# Fitting a minibinder to a Nevskia thioredoxin family protein

A tryptophan sits on a helix of our target, a thioredoxin family protein from *Nevskia*, with a histidine and a phenylalanine for neighbours. Nearby run a strand and a loop bearing a glutamate. A 65-residue minibinder meets this surface with its first and third helices.

Target sequence: MSETLNETFNEVIPEVDTAELKAMIADHRMPLLVEYMADHCVWCQRLEPVLAATMDKFSTRVQLVKIDVELHPDAKPTDTPRSIPTIALYRNGRLIMTKSGMMQPQQLESFLKHWLDPANEGLN

Starting binder: GPSLAERLRDFFKEDLEMLTPEQREIVESLIEALAKKGADTSDPEYSLEAFQIVNRVVEYFLAQQ

The two are predicted to dock like this:
């Protein structure tokens, strides 16, 4: 069984449950980008290709997963807006920043560039 | 390097363009107040907290539209 190049792009963002999400947040090896979504959400469906494509540039610096908030209503942090889609970046077990709604590729790139840089905003 | 106010305005630039003029004035005033207070603090988490505060207000306003 061979994904011999590992460069084959998979447009499917891995979906996790609450327990998996908590474990990944607690794993300090890599920053974690989470999409809070629902299957029937049209804007989520439109955002997901943008997320997947942007990960071509960032996959060595951040992991991307999604979680269905209708199936897991307690998954989303209480201090964030309830709207979907929402992306949230976690580093070292901490929620760093969220952004809600549809976003263009350059907005997502700017978000990730800012918050993945360890020198920015005291994140060392 | 750029000041906290400059970093906040730059990061939220596109969001600010989506706000009404009244909402934008409120957010701009918040940015100035947070940056001014930040000049007097030694809290290493302060700038992250300032970004999070501005983000909550921006997201609240955008959700109303």

Every structure and outcome here is computed, not measured, with effects judged by comparing predicted interfaces. Each variant is built on the best design so far, called the template. Residues numbered up to 65 below are the binder's, and higher numbers are the target's.

## 1. N55S

Is N55S predicted to bind worse than the template? Yes, it is worse. On binder helix 3, Asn55 rests against the target's Met97 and hydrogen-bonds to Thr98, including its backbone. Serine only grazes them, probably because it is too short.

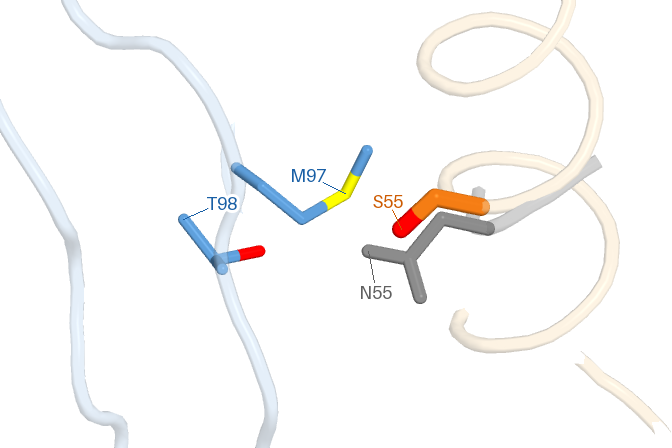
N55S, with the old side chain in gray, the new one in orange, and target Met97 and Thr98 in blue. Dashes in these pictures mark polar contacts in a single prediction; some don't hold up in repeat predictions, and the text doesn't count them.

## 2. L48M

Does L48M at least match the template's predicted binding? No, it falls short. Leu48, on helix 3, lies against the target's Ile96 and Trp115. So does methionine, so the contacts don't explain the loss.

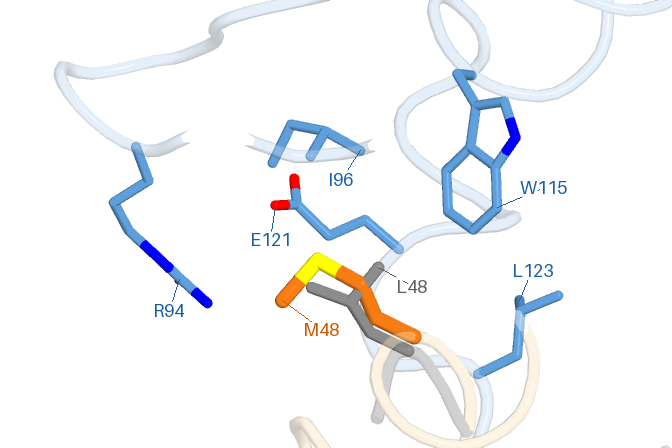
L48M beside target Ile96 and Trp115.

## 3. N55R

Will N55R engage the target more strongly in the model? No, far less strongly. Asparagine bonds to the target strand, whereas the arginine variant cannot be placed reliably. With serine also losing ground, this spot seems to need a polar group of the right reach.

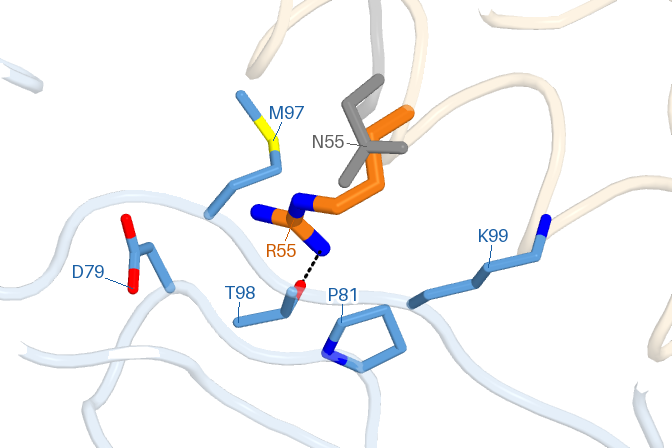
N55R near target Met97, Thr98 and Lys99.

## 4. L4M

Would you agree that L4M is a better predicted binder? You shouldn't, as it's about equal. Leu4, on helix 1, just brushes the target's Glu121. Methionine makes no lasting contact, and although binder Leu48 picks up target Leu123, the template stays unchanged.

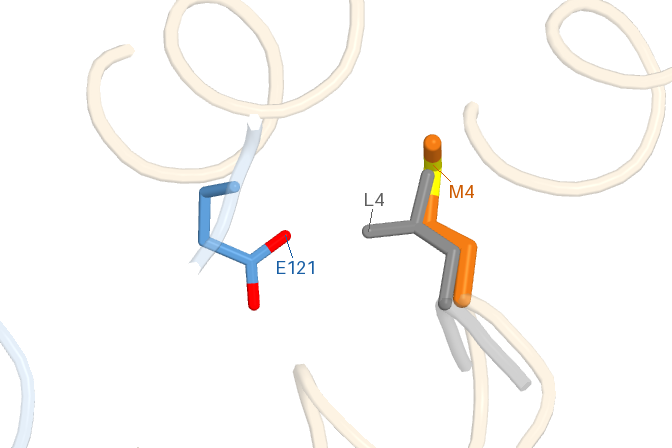
L4M with target Glu121.

## 5. F51R

Is F51R predicted to be stronger, weaker or unchanged? Much weaker. On helix 3, Phe51 nestles against the target's His114, Trp115 and Glu121. With arginine, no convincing complex forms, suggesting that a possible attraction to Glu121 cannot replace the ring's packing.

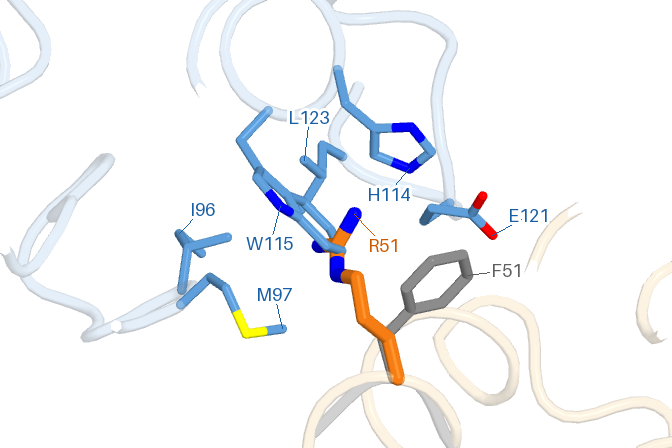
F51R overlaid on the template's pose, with target His114, Trp115 and Glu121.

## 6. F51T

Is F51T expected to bind more tightly than the template? No, far less tightly. The binder's placement becomes uncertain. Small, branched threonine probably cannot cover the target's His114 and Trp115 as a flat ring does.

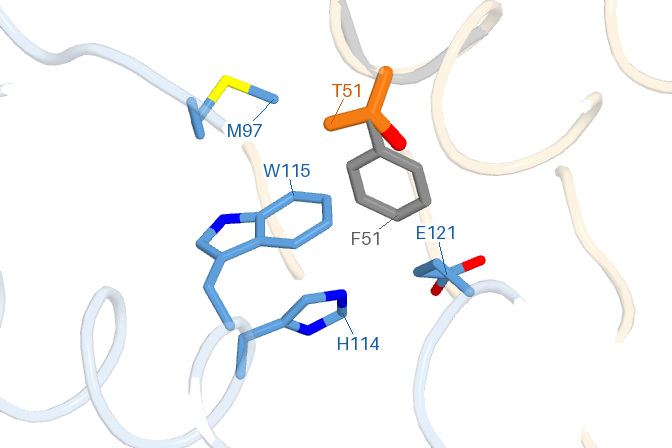
F51T overlaid on the template's pose, with target His114 and Trp115.

## 7. F11M

Is F11M a worse binder in the model? Yes, far worse. Phe11 extends from helix 1 to the target's Phe111, His114 and Trp115, and methionine leaves the binder without a dependable position. Hydrophobicity alone seems insufficient among these rings.

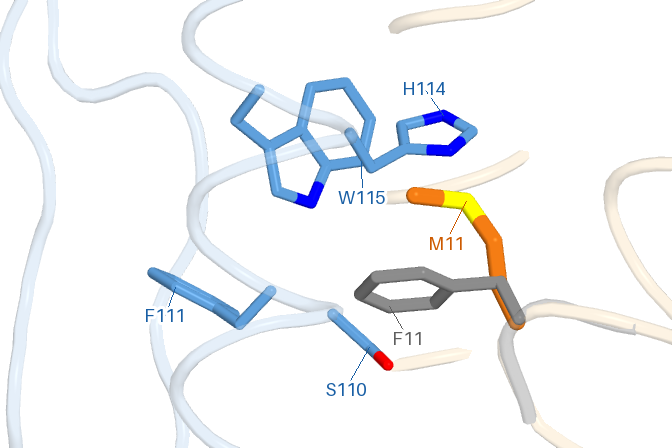
F11M overlaid on the template's pose, with target Phe111, His114 and Trp115.

## 8. F51W

If the bar is the template's predicted affinity, does F51W clear it? No, it falls far short. Tryptophan is aromatic too, yet the fit against target His114 and Trp115 gives way to an uncertain complex. Its double ring may be too large.

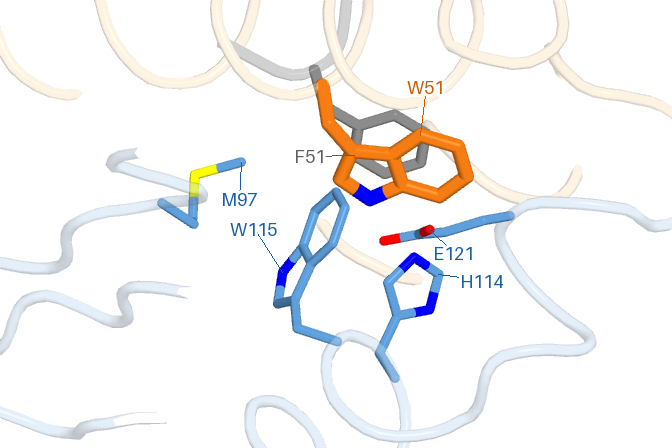
F51W beside target Met97, His114 and Trp115.

## 9. L4A

Will L4A strengthen the modelled binding? No, it weakens it greatly. Leucine's own glancing contact goes, and target Glu121 also loses its salt bridge with Arg7, its hydrogen bond with Ser47 and its packing with Phe51. Leu4 may support this arrangement indirectly, a job methionine is large enough to do.

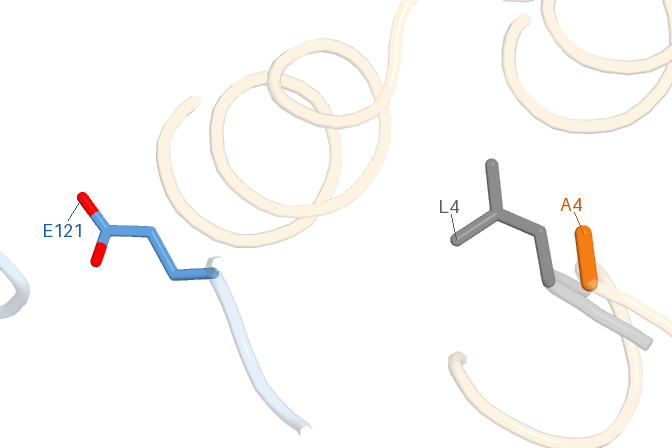
L4A with target Glu121.

## 10. Q52M

Is it fair to call Q52M a better predicted binder? No, it is far worse. Gln52, on helix 3, hydrogen-bonds to the target backbone at Leu95 and Ile96. Methionine's side chain cannot donate such bonds, which may be why the variant finds no reliable seat.

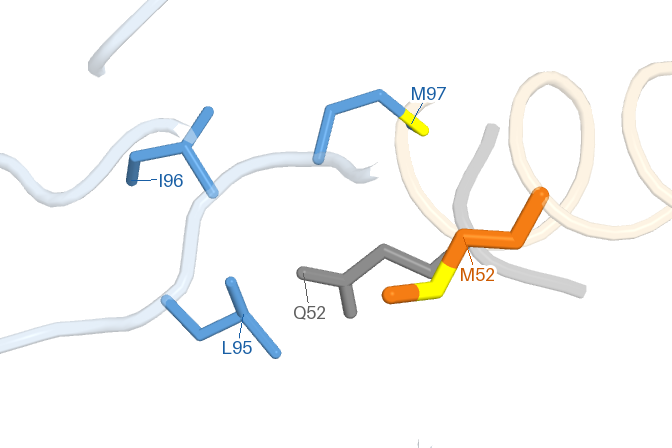
Q52M beside target Leu95, Ile96 and Met97.

## 11. L48K

Where does the prediction put L48K: stronger, weaker or no change? Much weaker. Leucine covers the target's Ile96 and Trp115, while lysine yields no trustworthy complex. Bringing a charge onto that nonpolar patch is probably costly.

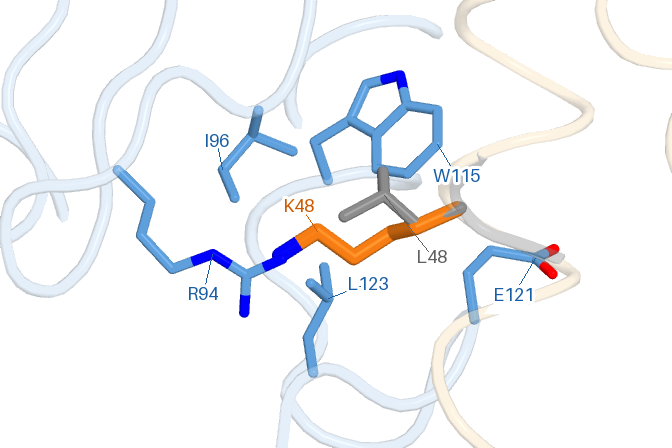
L48K overlaid on the template's pose, with target Arg94, Ile96 and Trp115.

## 12. E14Y

Does E14Y bind more tightly in the model? Yes, more tightly. On helix 1, Glu14 hydrogen-bonds to the target's Gln107, whereas tyrosine leans against it. Binder Phe11 also gains packing with target Lys99, and Asn55 gains a hydrogen bond to it. The broad ring may seat the binder better against the target helix. E14Y joins the template.

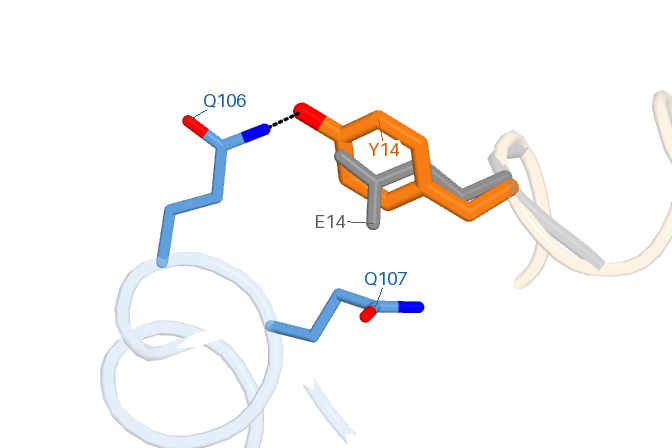
E14Y beside target Gln106 and Gln107.

## 13. Q52R

Is Q52R predicted to bind worse than this new template? No, it is better. In the template, Gln52 now bonds only to the backbone of target Ile96, and arginine reaches that of Leu95 too. A long hydrogen-bond donor apparently suits this strand, despite the like charge of target Arg94 nearby.

Elsewhere, Tyr14 gains contact with target Gln106, and Asp15 bonds to Gln107. Glu59 trades a hydrogen bond to Ser100 for packing, and Phe11 leaves Lys99. Q52R is carried forward with E14Y.

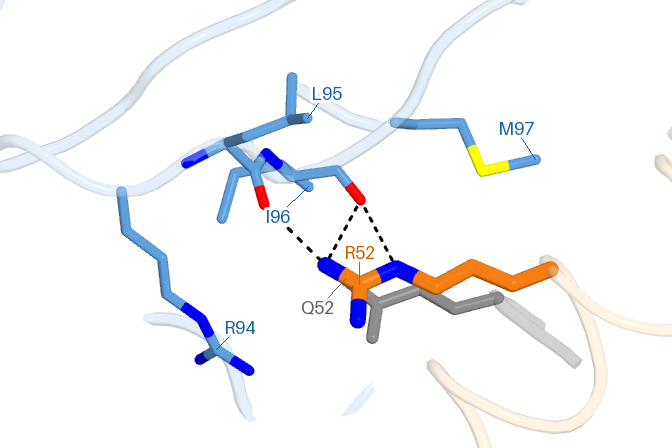
Q52R beside target Arg94, Leu95 and Ile96.

## 14. L4Y

Is L4Y at least as good a predicted binder as the template? No, it misses by a wide margin. Tyrosine finds no stable target contact, and Arg7, Ser47 and Phe51 lose the same links to target Glu121 as with alanine. The position seems to need a medium-sized nonpolar side chain.

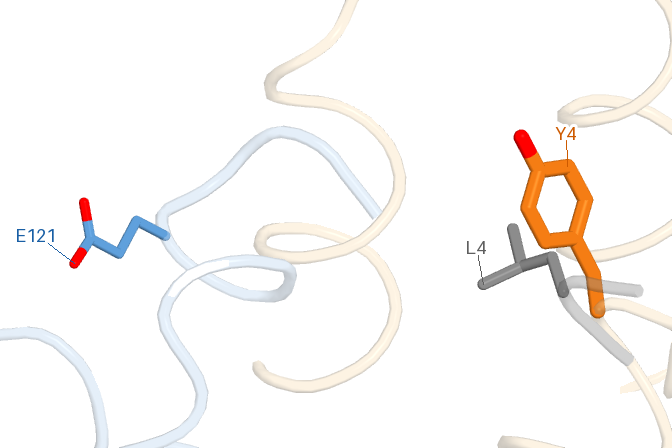
L4Y with target Glu121.

## 15. F51G

Should we expect F51G to grip the target more strongly? No, far less strongly. Glycine removes the side chain that meets target His114, Trp115 and Glu121, and no clear binding position emerges. Its flexibility may also unsettle helix 3.

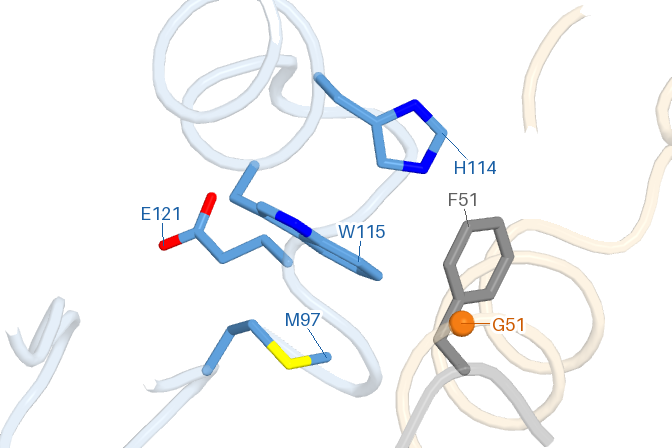
F51G beside target His114, Trp115 and Glu121.

## 16. F51R

Would you accept the claim that F51R improves predicted binding on the current template? Reject it, as the variant is far worse. Trading the ring for arginine again leaves the complex in doubt. Tyr14 and Arg52 evidently cannot make up for it.

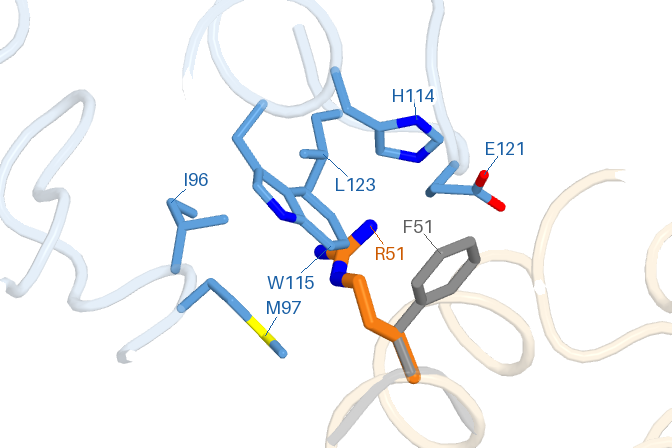
F51R overlaid on the template's pose, with target His114, Trp115 and Glu121.

## 17. F11Y

Is F11Y stronger, weaker or unchanged in the model? Stronger. Tyrosine keeps phenylalanine's contacts with target Phe111, His114 and Trp115, while adding packing against Ser110 and a hydrogen bond to Trp115. Keeping the ring and gaining a hydroxyl seems to outweigh Tyr14's lost contact with target Gln107. F11Y enters the template.

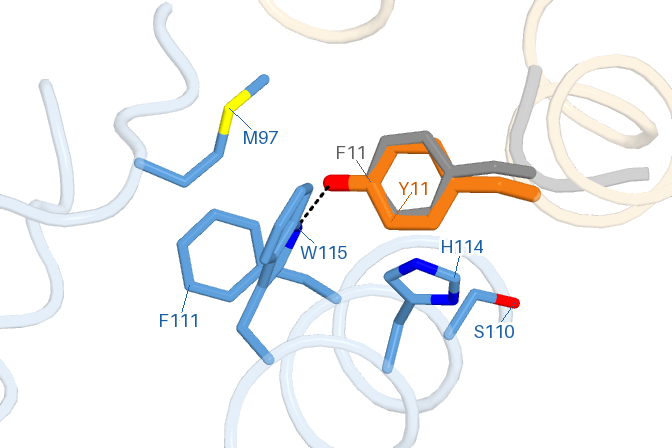
F11Y among target Ser110, Phe111, His114 and Trp115.

## 18. D15G

Is D15G predicted to hold the target more tightly? No, far less tightly. Asp15, on helix 1, forms a salt bridge with target Lys99 and both touches and hydrogen-bonds to Gln107. Glycine does none of this, which likely explains the drop. Tyr14 regains Gln107, but Tyr11 slips away from Ser110.

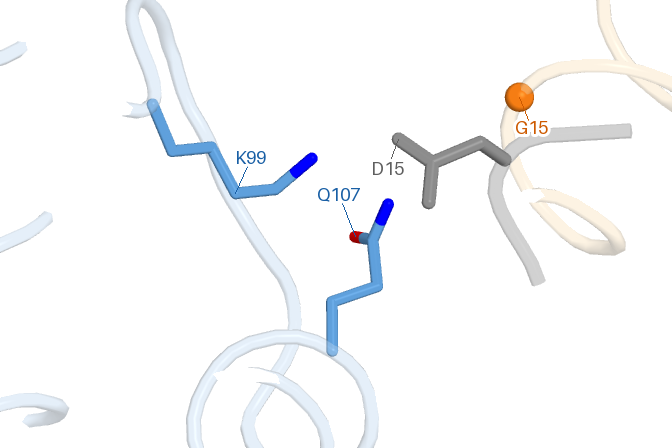
D15G beside target Lys99 and Gln107.

## 19. Y11L

Is Y11L a worse predicted binder than the template? Yes, far worse. Leucine offers neither tyrosine's ring nor its hydrogen bond to target Trp115, and the binder has no well-defined placement. Together with the methionine result, this points to a need for an aromatic side chain.

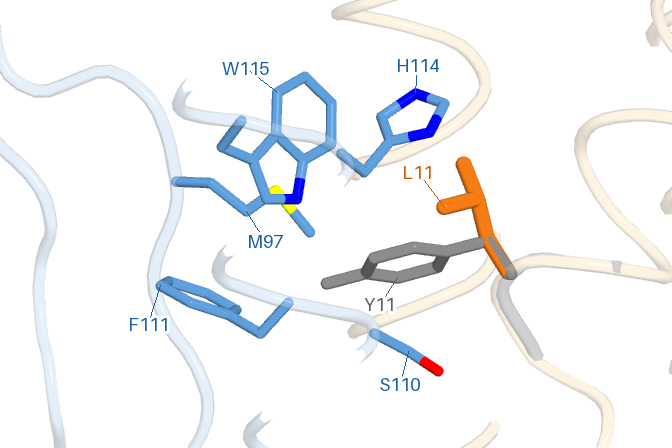
Y11L overlaid on the template's pose, with target Phe111, His114 and Trp115.

## What this target wants

The best design carries F11Y+E14Y+Q52R and is predicted to bind far better than the start, with a confidently modelled interface.

Final binder: GPSLAERLRDYFKYDLEMLTPEQREIVESLIEALAKKGADTSDPEYSLEAFRIVNRVVEYFLAQQ

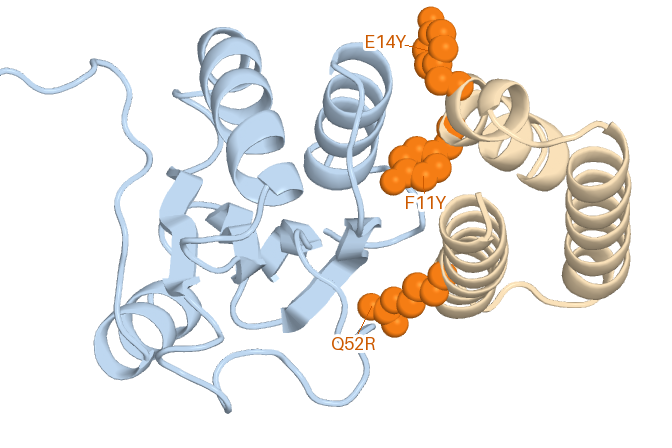
The final complex, with the target in pale blue, the binder in pale orange and the side chains of F11Y+E14Y+Q52R as orange spheres.

Around the target's His114 and Trp115, the predictions favor aromatic rings at binder positions 11 and 51. Tyrosine does best at 11, and phenylalanine beats every replacement tried at 51, including tryptophan. Beside them, position 48 prefers leucine to methionine and especially to lysine.

Along the target strand, they favor side chains that hydrogen-bond to the backbone, with arginine at 52 and asparagine at 55. On helix 1, they favor tyrosine at 14, against target Gln106, and aspartate at 15, linking Lys99 and Gln107. The final model also pairs binder Arg7 and Ser47 with Glu121, Glu45 with Arg94, and Glu59 with Ser100, though no variant tests these positions.

The predictions argue against non-aromatic residues at 11 and 51, a nonpolar one at 52, a shorter or much longer one at 55, and glycine at 15. At position 4 they favor leucine or methionine over anything tiny or bulky, because a residue that scarcely meets the target may still hold other contacts in place.